# Changing a minibinder against a Uma2 family endonuclease

The binder covers a patch of helices, strand and loops on a Uma2 family endonuclease from Bacteroidota, where a tryptophan and aliphatic side chains lie among acidic and basic residues.

Target sequence: MGDIAVKEAPRKVKQPKKISIETFLRKYRKGGPGVKYEYNKGIIEKTEAMKFKEQFIANNIVNHFEKTKAAGEGGKIVQELEVWTSSDQWRKPDLSYITVEQTRAAAKGEEPIPEFIIEVISKNDKINEVKNKVYEYFNAGVKVLWHIFPEIKTVDVYRSPEDIQICSGSKICSAEPAVKGLKIKAKDIFKLP

Starting binder, 63 residues: MDEEFMERQIARLVEDFRRGRISFKDAWFALKGVANEQGLTEEEKDEVLDRLTLRIERVKAAQ

This is the structural model for those sequences.
């Protein structure tokens, strides 16, 4: 008869060094060769830019976007937008949709939140950080979030942290209501040129 | 760029921050707006934002 393992006393968890957002912005905002950094309430989170081999995914999405009414009205999909999700959280999502009104507001020093964000997920991403960022984006005002998984050719479409549609093949990835008219079959996002 | 004008704007935003009127985030975006109106280059915008940030760090350290 096997014994049930007895739990020992909790081990002390190593605490990460915290820095201010001011120190983060002075030292890490610009990143380095092949590296970008994000900030989460005192903690620096290292992220990867989209790999060169993944850029065709961004191109497919932009090409479909350019056919929408939103694009005709002056909306843009931009890469690496600096987004303050709060006063002490700062992100650089892979792709963001901004309206012409948001572009004008930002030029005047306002701080609009993109309503549609896309993140390309890599195997090197820490799952708890990825999941926490979903809540952070929606709390900041994001309305639609896509997680793109290039290795398995799937897209998770979020309309809230708990409202997720998993898309592959001919299933439609929708950016509505954030981007009216942007609907792309998952397979078309991954189509090689 | 008009260095004397930009320094006055930075000083104003730092004082507003010191008095608790605005957050650092508010100061950051306000300075970006001023820099855009003045036609600053991206390098010049980065410079003035770095100056603001350093001044605010000093204010926080003195408190």
């Amino acid at each position: 008869m096997g014994d049930i393992a007895v739990k020992e006393a909790p081990r002390k968890v190593k605490q990460p060094k915290k820095i201010s957002i001011e120190t983060f912005l002075r030292k890490y905002r610009k990143g380095g060769p092949g590296v970008k950094y994000e900030y989460n309430k005192g903690i620096i989170e290292k992220t990867e830019a989209m790999k060169f081999k993944e850029q065709f995914i961004a191109n497919n999405i932009v090409n479909h976007f350019e056919k929408t009414k939103a694009a005709g009205e002056g909306g843009k999909i931009v890469q690496e937008l600096e987004v303050w999700t709060s006063s002490d959280q700062w992100r650089k999502p892979d792709l963001s949709y901004i309206t012409v009104e948001q572009t004008r507001a930002a030029a005047k020093g306002e701080e609009p939140i993109p309503e549609f964000i896309i993140e390309v997920i890599s195997k090197n991403d820490k799952i708890n950080e990825v999941k926490n960022k979903v809540y952070e984006y929606f709390n900041a005002g994001v309305k639609v979030l896509w997680h793109i998984f290039p290795e398995i050719k799937t897209v998770d479409v979020y309309r809230s942290p708990e409202d997720i549609q998993i898309c592959s093949g001919s299933k439609i990835c929708s950016a509505e209501p954030a981007v009216k008219g942007l609907k792309i079959k998952a397979k078309d996002i991954f189509k090689l040129p | 760029m008009d260095e004397e004008f930009m320094e006055r704007q930075i000083a104003r935003l730092v004082e507003d921050f010191r008095r608790g009127r605005i957050s650092f985030k508010d100061a950051w975006f306000a300075l970006k707006g001023v820099a855009n109106e003045q036609g600053l280059t991206e390098e010049e915008k980065d410079e003035v934002l770095d100056r603001l940030t350093l001044r605010i760090e000093r204010v926080k350290a003195a408190q």

All structures and binding outcomes here are computational estimates, and none has been measured.

The binder's second helix lies across target Leu25, Trp84 and Glu111. Its third helix follows target Glu22, Thr23, Arg26, Arg29 and Lys30. Each variant is made from, and compared with, the current lead, initially the starting binder.

## K25V, G33A and L54E

Together, K25V, G33A and L54E are predicted to weaken binding greatly. In the lead, binder Lys25 rests against target Trp84 and Ser87 and forms a salt bridge with Glu111. Binder Gly33 grazes target residues 107–109, and binder Leu54 meets target Arg26. The variant cannot be placed reliably, and no single change can be blamed.

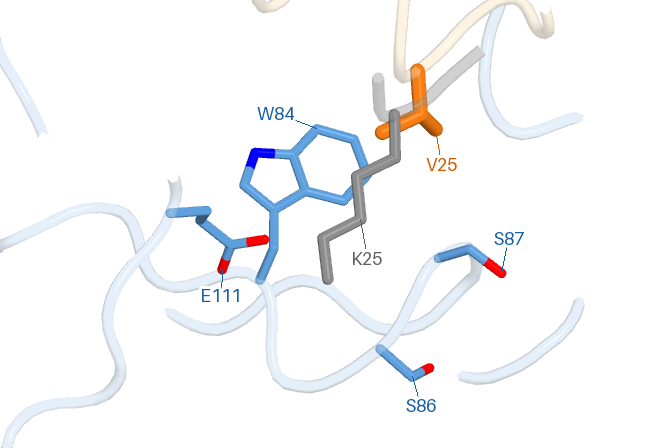
K25V beside target Trp84, Ser87 and Glu111, with the old side chain gray, the new one orange and target residues blue. Dashes in these pictures mark polar contacts in a single prediction; some don't hold up in repeat predictions, and the text doesn't count them.

## T53D

The T53D variant is predicted to bind far worse. Binder Thr53, on helix 3, touches target Glu22 and Arg26. No dependable complex emerges with aspartate, whose charge may be unwelcome so near Glu22.

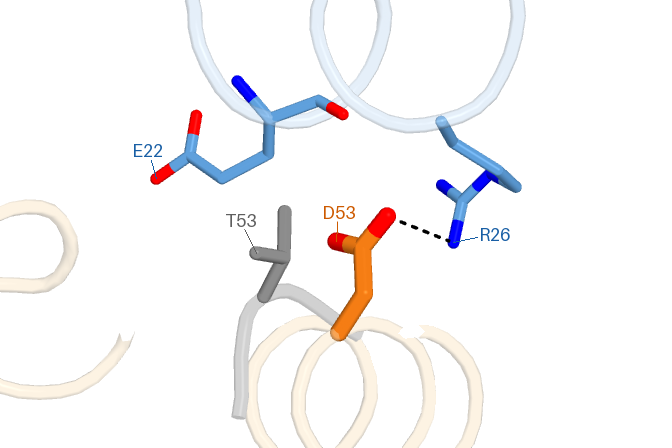
T53D with target Glu22 and Arg26.

## D46Y

D46Y is predicted to weaken binding sharply. Binder Asp46, on helix 3, forms salt bridges with target Arg29 and Lys30. Tyrosine instead leans on target Arg29 and hydrogen-bonds to Glu82, while binder Phe29 gains contact with target Gly109. These additions apparently cannot replace the charge pairing.

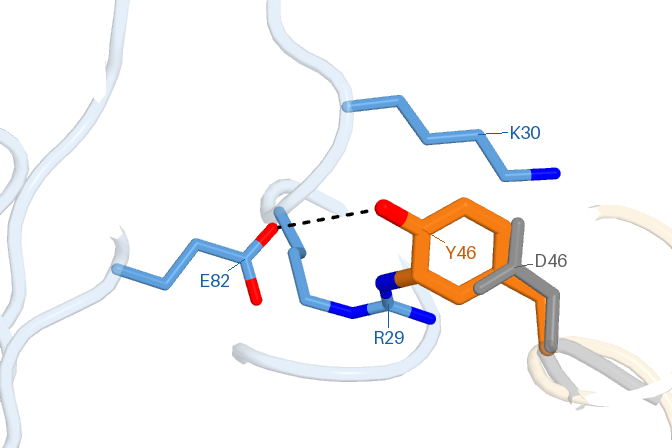
D46Y among target Arg29, Lys30 and Glu82.

## K25L and K60H

With K25L and K60H, the design is predicted to bind much worse. Binder Lys25 and Lys60 pair with target Glu111 and Glu22, respectively. Leucine and a mostly neutral histidine would probably forfeit both salt bridges, though the variant's placement is too uncertain to confirm this.

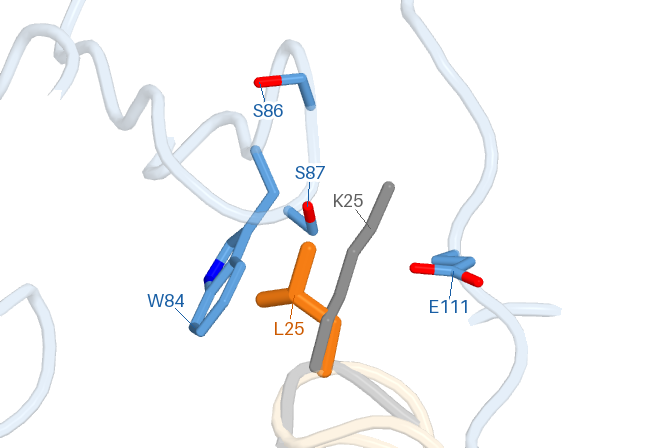
K25L laid onto the lead's pose, near target Trp84, Ser87 and Glu111.

## I56R

Predicted binding is far worse with I56R. Binder Ile56, on helix 3, lies against target Glu22. Arginine might seem a natural partner for glutamate, but no reliable arrangement results, perhaps because the longer side chain does not fit.

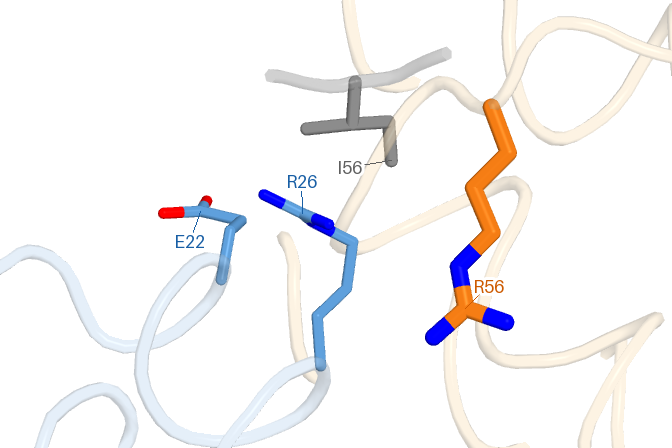
I56R overlaid on the lead's pose, with target Glu22 and Arg26.

## D46S

D46S is predicted to weaken binding. Serine trades the salt bridges to target Arg29 and Lys30 for a hydrogen bond to Arg29. Binder Asp50 takes over pairing with both basic residues, which may explain why the penalty is smaller than with tyrosine.

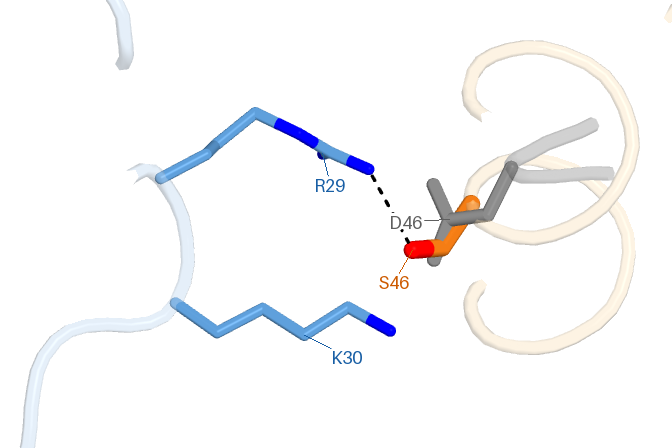
D46S facing target Arg29 and Lys30.

## E57Q

The E57Q variant is predicted to bind better and becomes the current lead. On helix 3, glutamine keeps glutamate's contact with target Glu22 and its hydrogen bond to Thr23, but gives up the salt bridge to Arg26. Binder Asn36 also loses its hydrogen bond to the target Ala107 backbone, and binder Ile56 leaves target Glu22. Removing a negative charge beside Glu22 plausibly outweighs these losses.

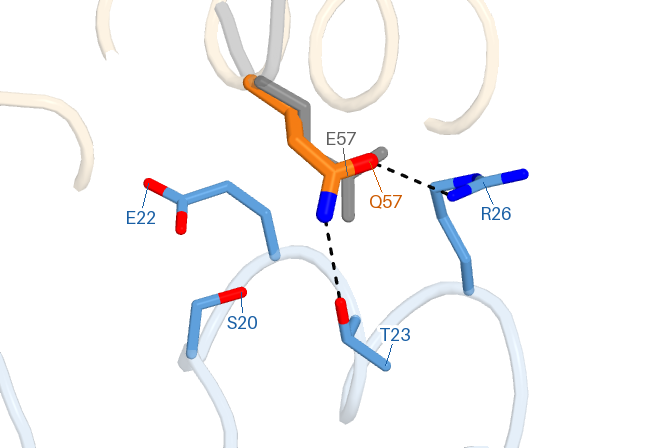
E57Q with target Glu22, Thr23 and Arg26.

## K25E and F29R

Combining K25E with F29R is predicted to weaken binding severely. Binder Lys25 and Phe29, a turn apart on helix 2, both touch target Trp84 and Glu111. The variant has no trustworthy placement. An acid facing Glu111 and a charge replacing the aromatic ring could each contribute.

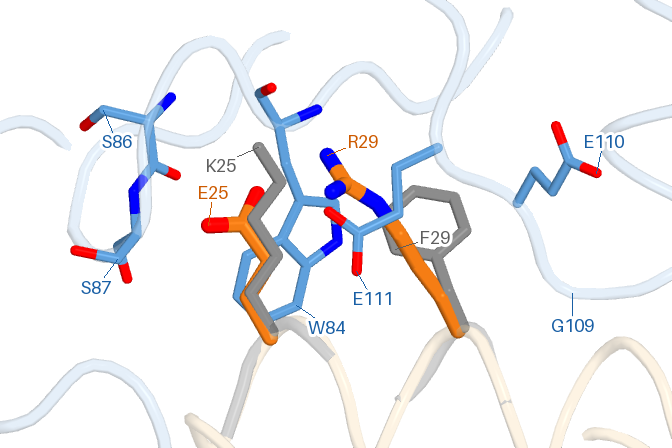
K25E and F29R laid onto the lead's pose, near target Trp84 and Glu111.

## T53V

T53V alone is predicted to make binding far worse. Valine resembles threonine in shape, lacks its hydroxyl, and still touches target Glu22 and Arg26. Binder Lys60 loses its close packing with target Glu22, but the contacts do not explain so large an effect.

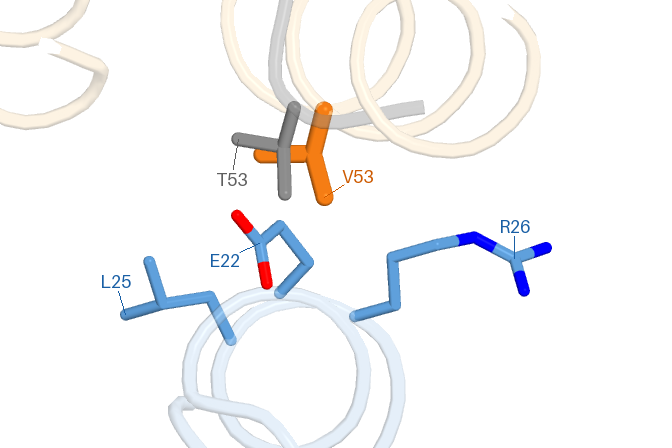
T53V beside target Glu22, Leu25 and Arg26.

## K25R, F29L and T53V

The variant carrying K25R, F29L and T53V is predicted to bind worse. Binder Arg25 keeps only target Trp84 of lysine's partners, while binder Leu29 and Val53 retain their predecessors' contacts. Binder Lys32 gains salt bridges to target Glu82 and Glu111, and binder Asp26 no longer sits near the like-charged Glu111. These shifts may soften the penalty seen with T53V alone.

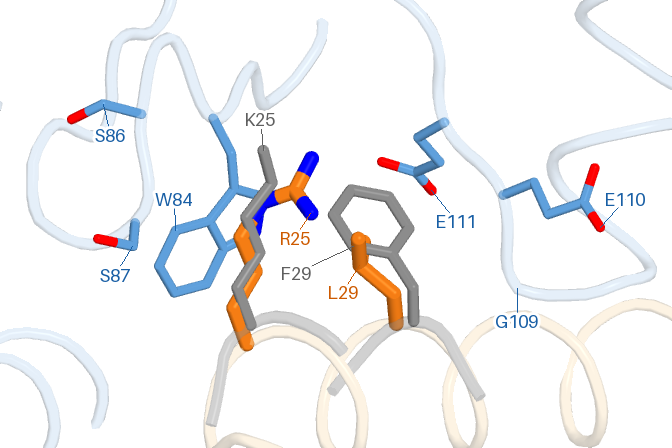
K25R and F29L with target Trp84, Ser87 and Glu111.

## K25L

By itself, K25L is predicted to weaken binding greatly. Leucine still touches target Trp84 and Ser87 but cannot pair with Glu111. Although binder Lys32 picks up that salt bridge, binder Phe24 and Trp28 both lose contact with target Trp84. A long, basic residue at binder position 25 may therefore help seat helix 2.

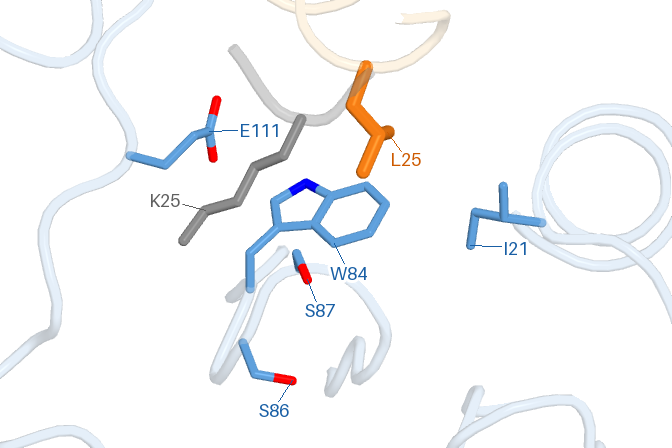
K25L among target Ile21, Trp84, Ser87 and Glu111.

## K25R, F29G and G33A

Together, K25R, F29G and G33A are predicted to strengthen binding, and all three join E57Q in the current lead. In place of lysine's salt bridge, binder Arg25 hydrogen-bonds to the backbones of target Trp84 and Glu111 and lies against both residues. Binder Gly29 only skims the target, as does Ala33. Binder Lys32 pairs with target Glu111, which is no longer close to binder Asp26.

Arginine made no such backbone bonds alongside F29L, so glycine may give it room, although no variant isolates that effect.

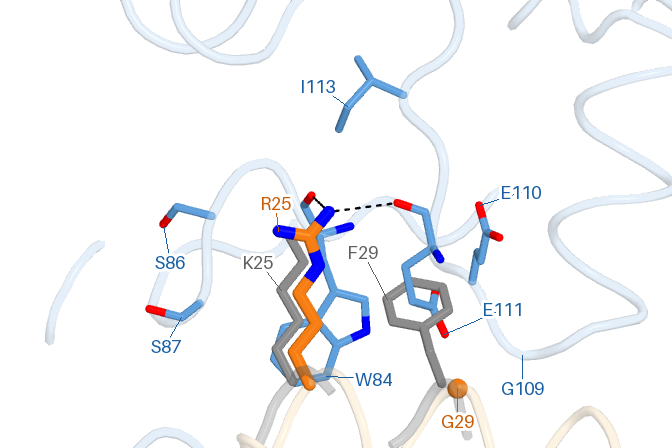
K25R and F29G with target Trp84, Gly109, Glu111 and Ile113.

## D46M

With D46M, the design is predicted to bind far worse. Methionine cannot reproduce the salt bridges from binder Asp46 to target Arg29 and Lys30, and the modelled complex becomes uncertain. As with tyrosine and serine, the missing negative charge is the likely cause.

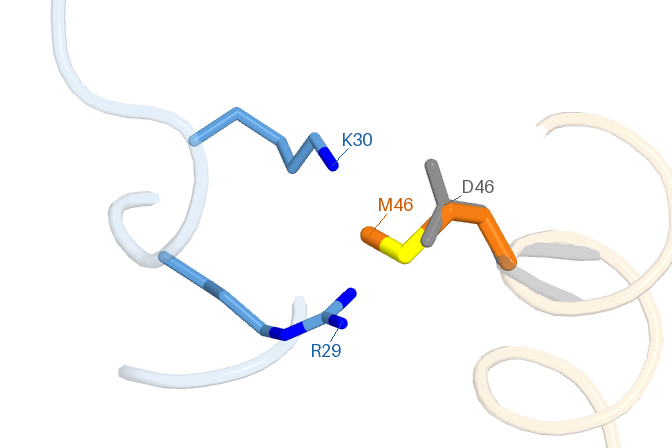
D46M overlaid on the lead's pose, facing target Arg29 and Lys30.

## F24L and R58A

Pairing F24L with R58A is predicted to weaken binding sharply. Binder Phe24, on helix 2, nestles among target Ile21, Glu22, Leu25 and Trp84, whereas binder Arg58, on helix 3, has no consistent target partner. Without a dependable structure, loss of the ring cannot be separated from an indirect effect of R58A.

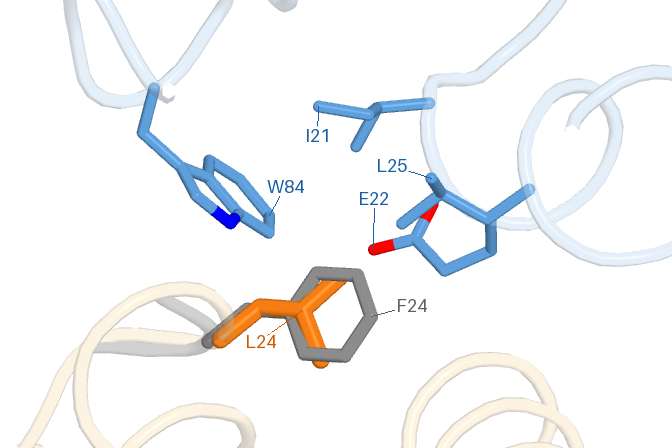
F24L laid onto the lead's pose, among target Ile21, Glu22, Leu25 and Trp84.

## W28D, G29Y and D46K

Predicted binding is much worse with W28D, G29Y and D46K. In the lead, binder Trp28 spans target Leu25, Arg29 and Trp84. The changes remove that broad ring, restore bulk at binder position 29, and aim a positive charge at target Arg29 and Lys30. Any of these could explain why the variant finds no clear placement.

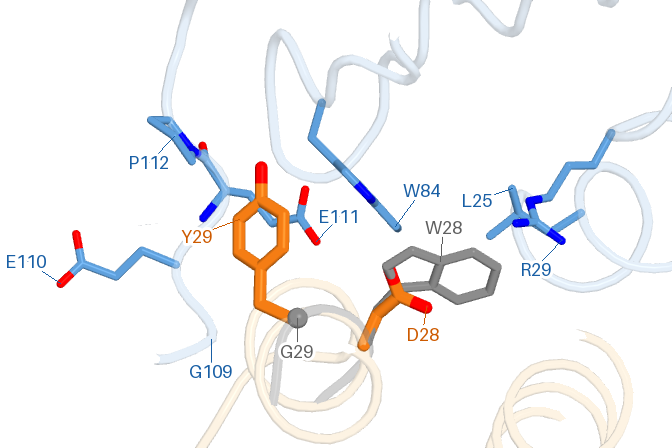
W28D and G29Y overlaid on the lead's pose, near target Leu25, Arg29, Trp84 and Glu111.

## D26S and Q57N

The variant with D26S and Q57N is predicted to bind far worse. Binder Asp26 merely brushes target Gly109, while binder Gln57 touches target Glu22 and, in this lead, hydrogen-bonds to Thr23 and Arg26. Asparagine may be too short to reach, but the new geometry is uncertain and D26S could also matter.

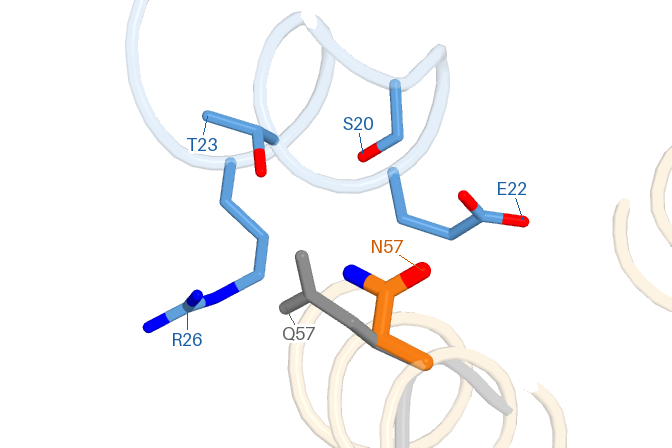
Q57N laid onto the lead's pose, with target Glu22, Thr23 and Arg26.

## F24L and T53V

Combining F24L with T53V is predicted to strengthen binding, and both are carried forward. Binder Leu24 keeps target Glu22 and Trp84 but releases Ile21 and Leu25. Binder Val53 now reaches target Leu25 as well as Glu22 and Arg26.

Both changes appeared earlier in variants predicted to bind worse. Here they may repack jointly around target Leu25, though the lead's helix 2 has also changed since T53V was tried alone.

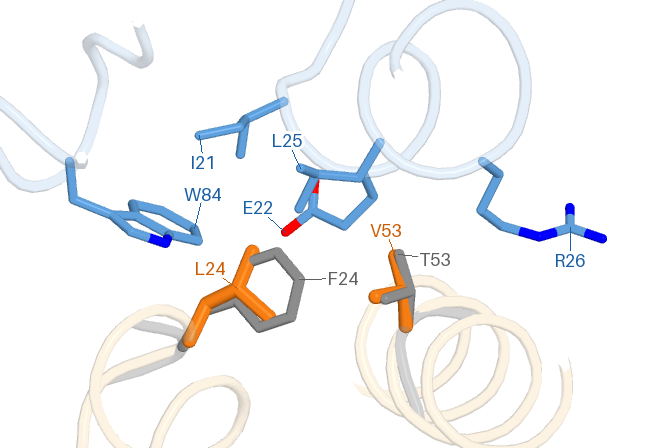
F24L and T53V with target Ile21, Glu22, Leu25, Arg26 and Trp84.

## The resulting design

This last variant is the best overall and is predicted to bind far better than the start. It carries F24L, K25R, F29G, G33A, T53V and E57Q.

Final sequence: MDEEFMERQIARLVEDFRRGRISLRDAWGALKAVANEQGLTEEEKDEVLDRLVLRIQRVKAAQ

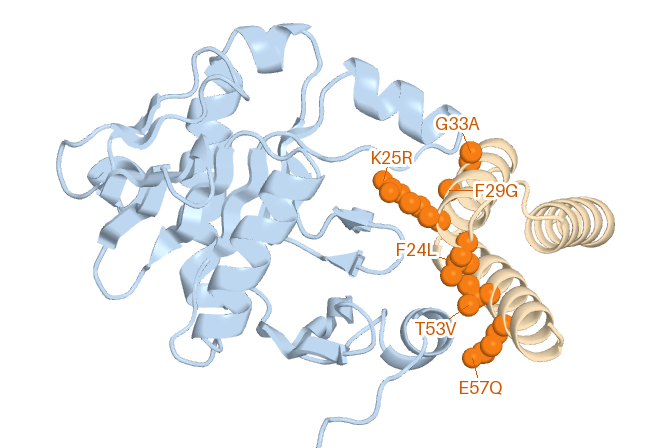
The whole final complex, with the target pale blue, the binder pale orange and side chains that differ from the start as orange spheres.

## What this target wants from a binder

On helix 2, the predictions favor hydrophobic cover for target Trp84 from binder Leu24 and Trp28. They also favor a long, basic side chain at position 25, best as arginine reaching the target backbone in company with binder Gly29 and Ala33. Binder Lys32 then balances target Glu111.

On helix 3, they favor aspartate at position 46 for target Arg29 and Lys30, and neutral glutamine at 57 beside target Glu22 and Thr23. In the final model, binder Asp50 and Leu54 engage target Arg26, and binder Lys60 pairs with target Glu22. Valine at 53 is favored only in the final combination with binder Leu24.

The predictions argue against removing the acid at binder position 46, placing aliphatic or acidic residues at 25, and introducing aspartate at 53 or arginine at 56. They also favor judging changes in combination when the side chains share a target partner.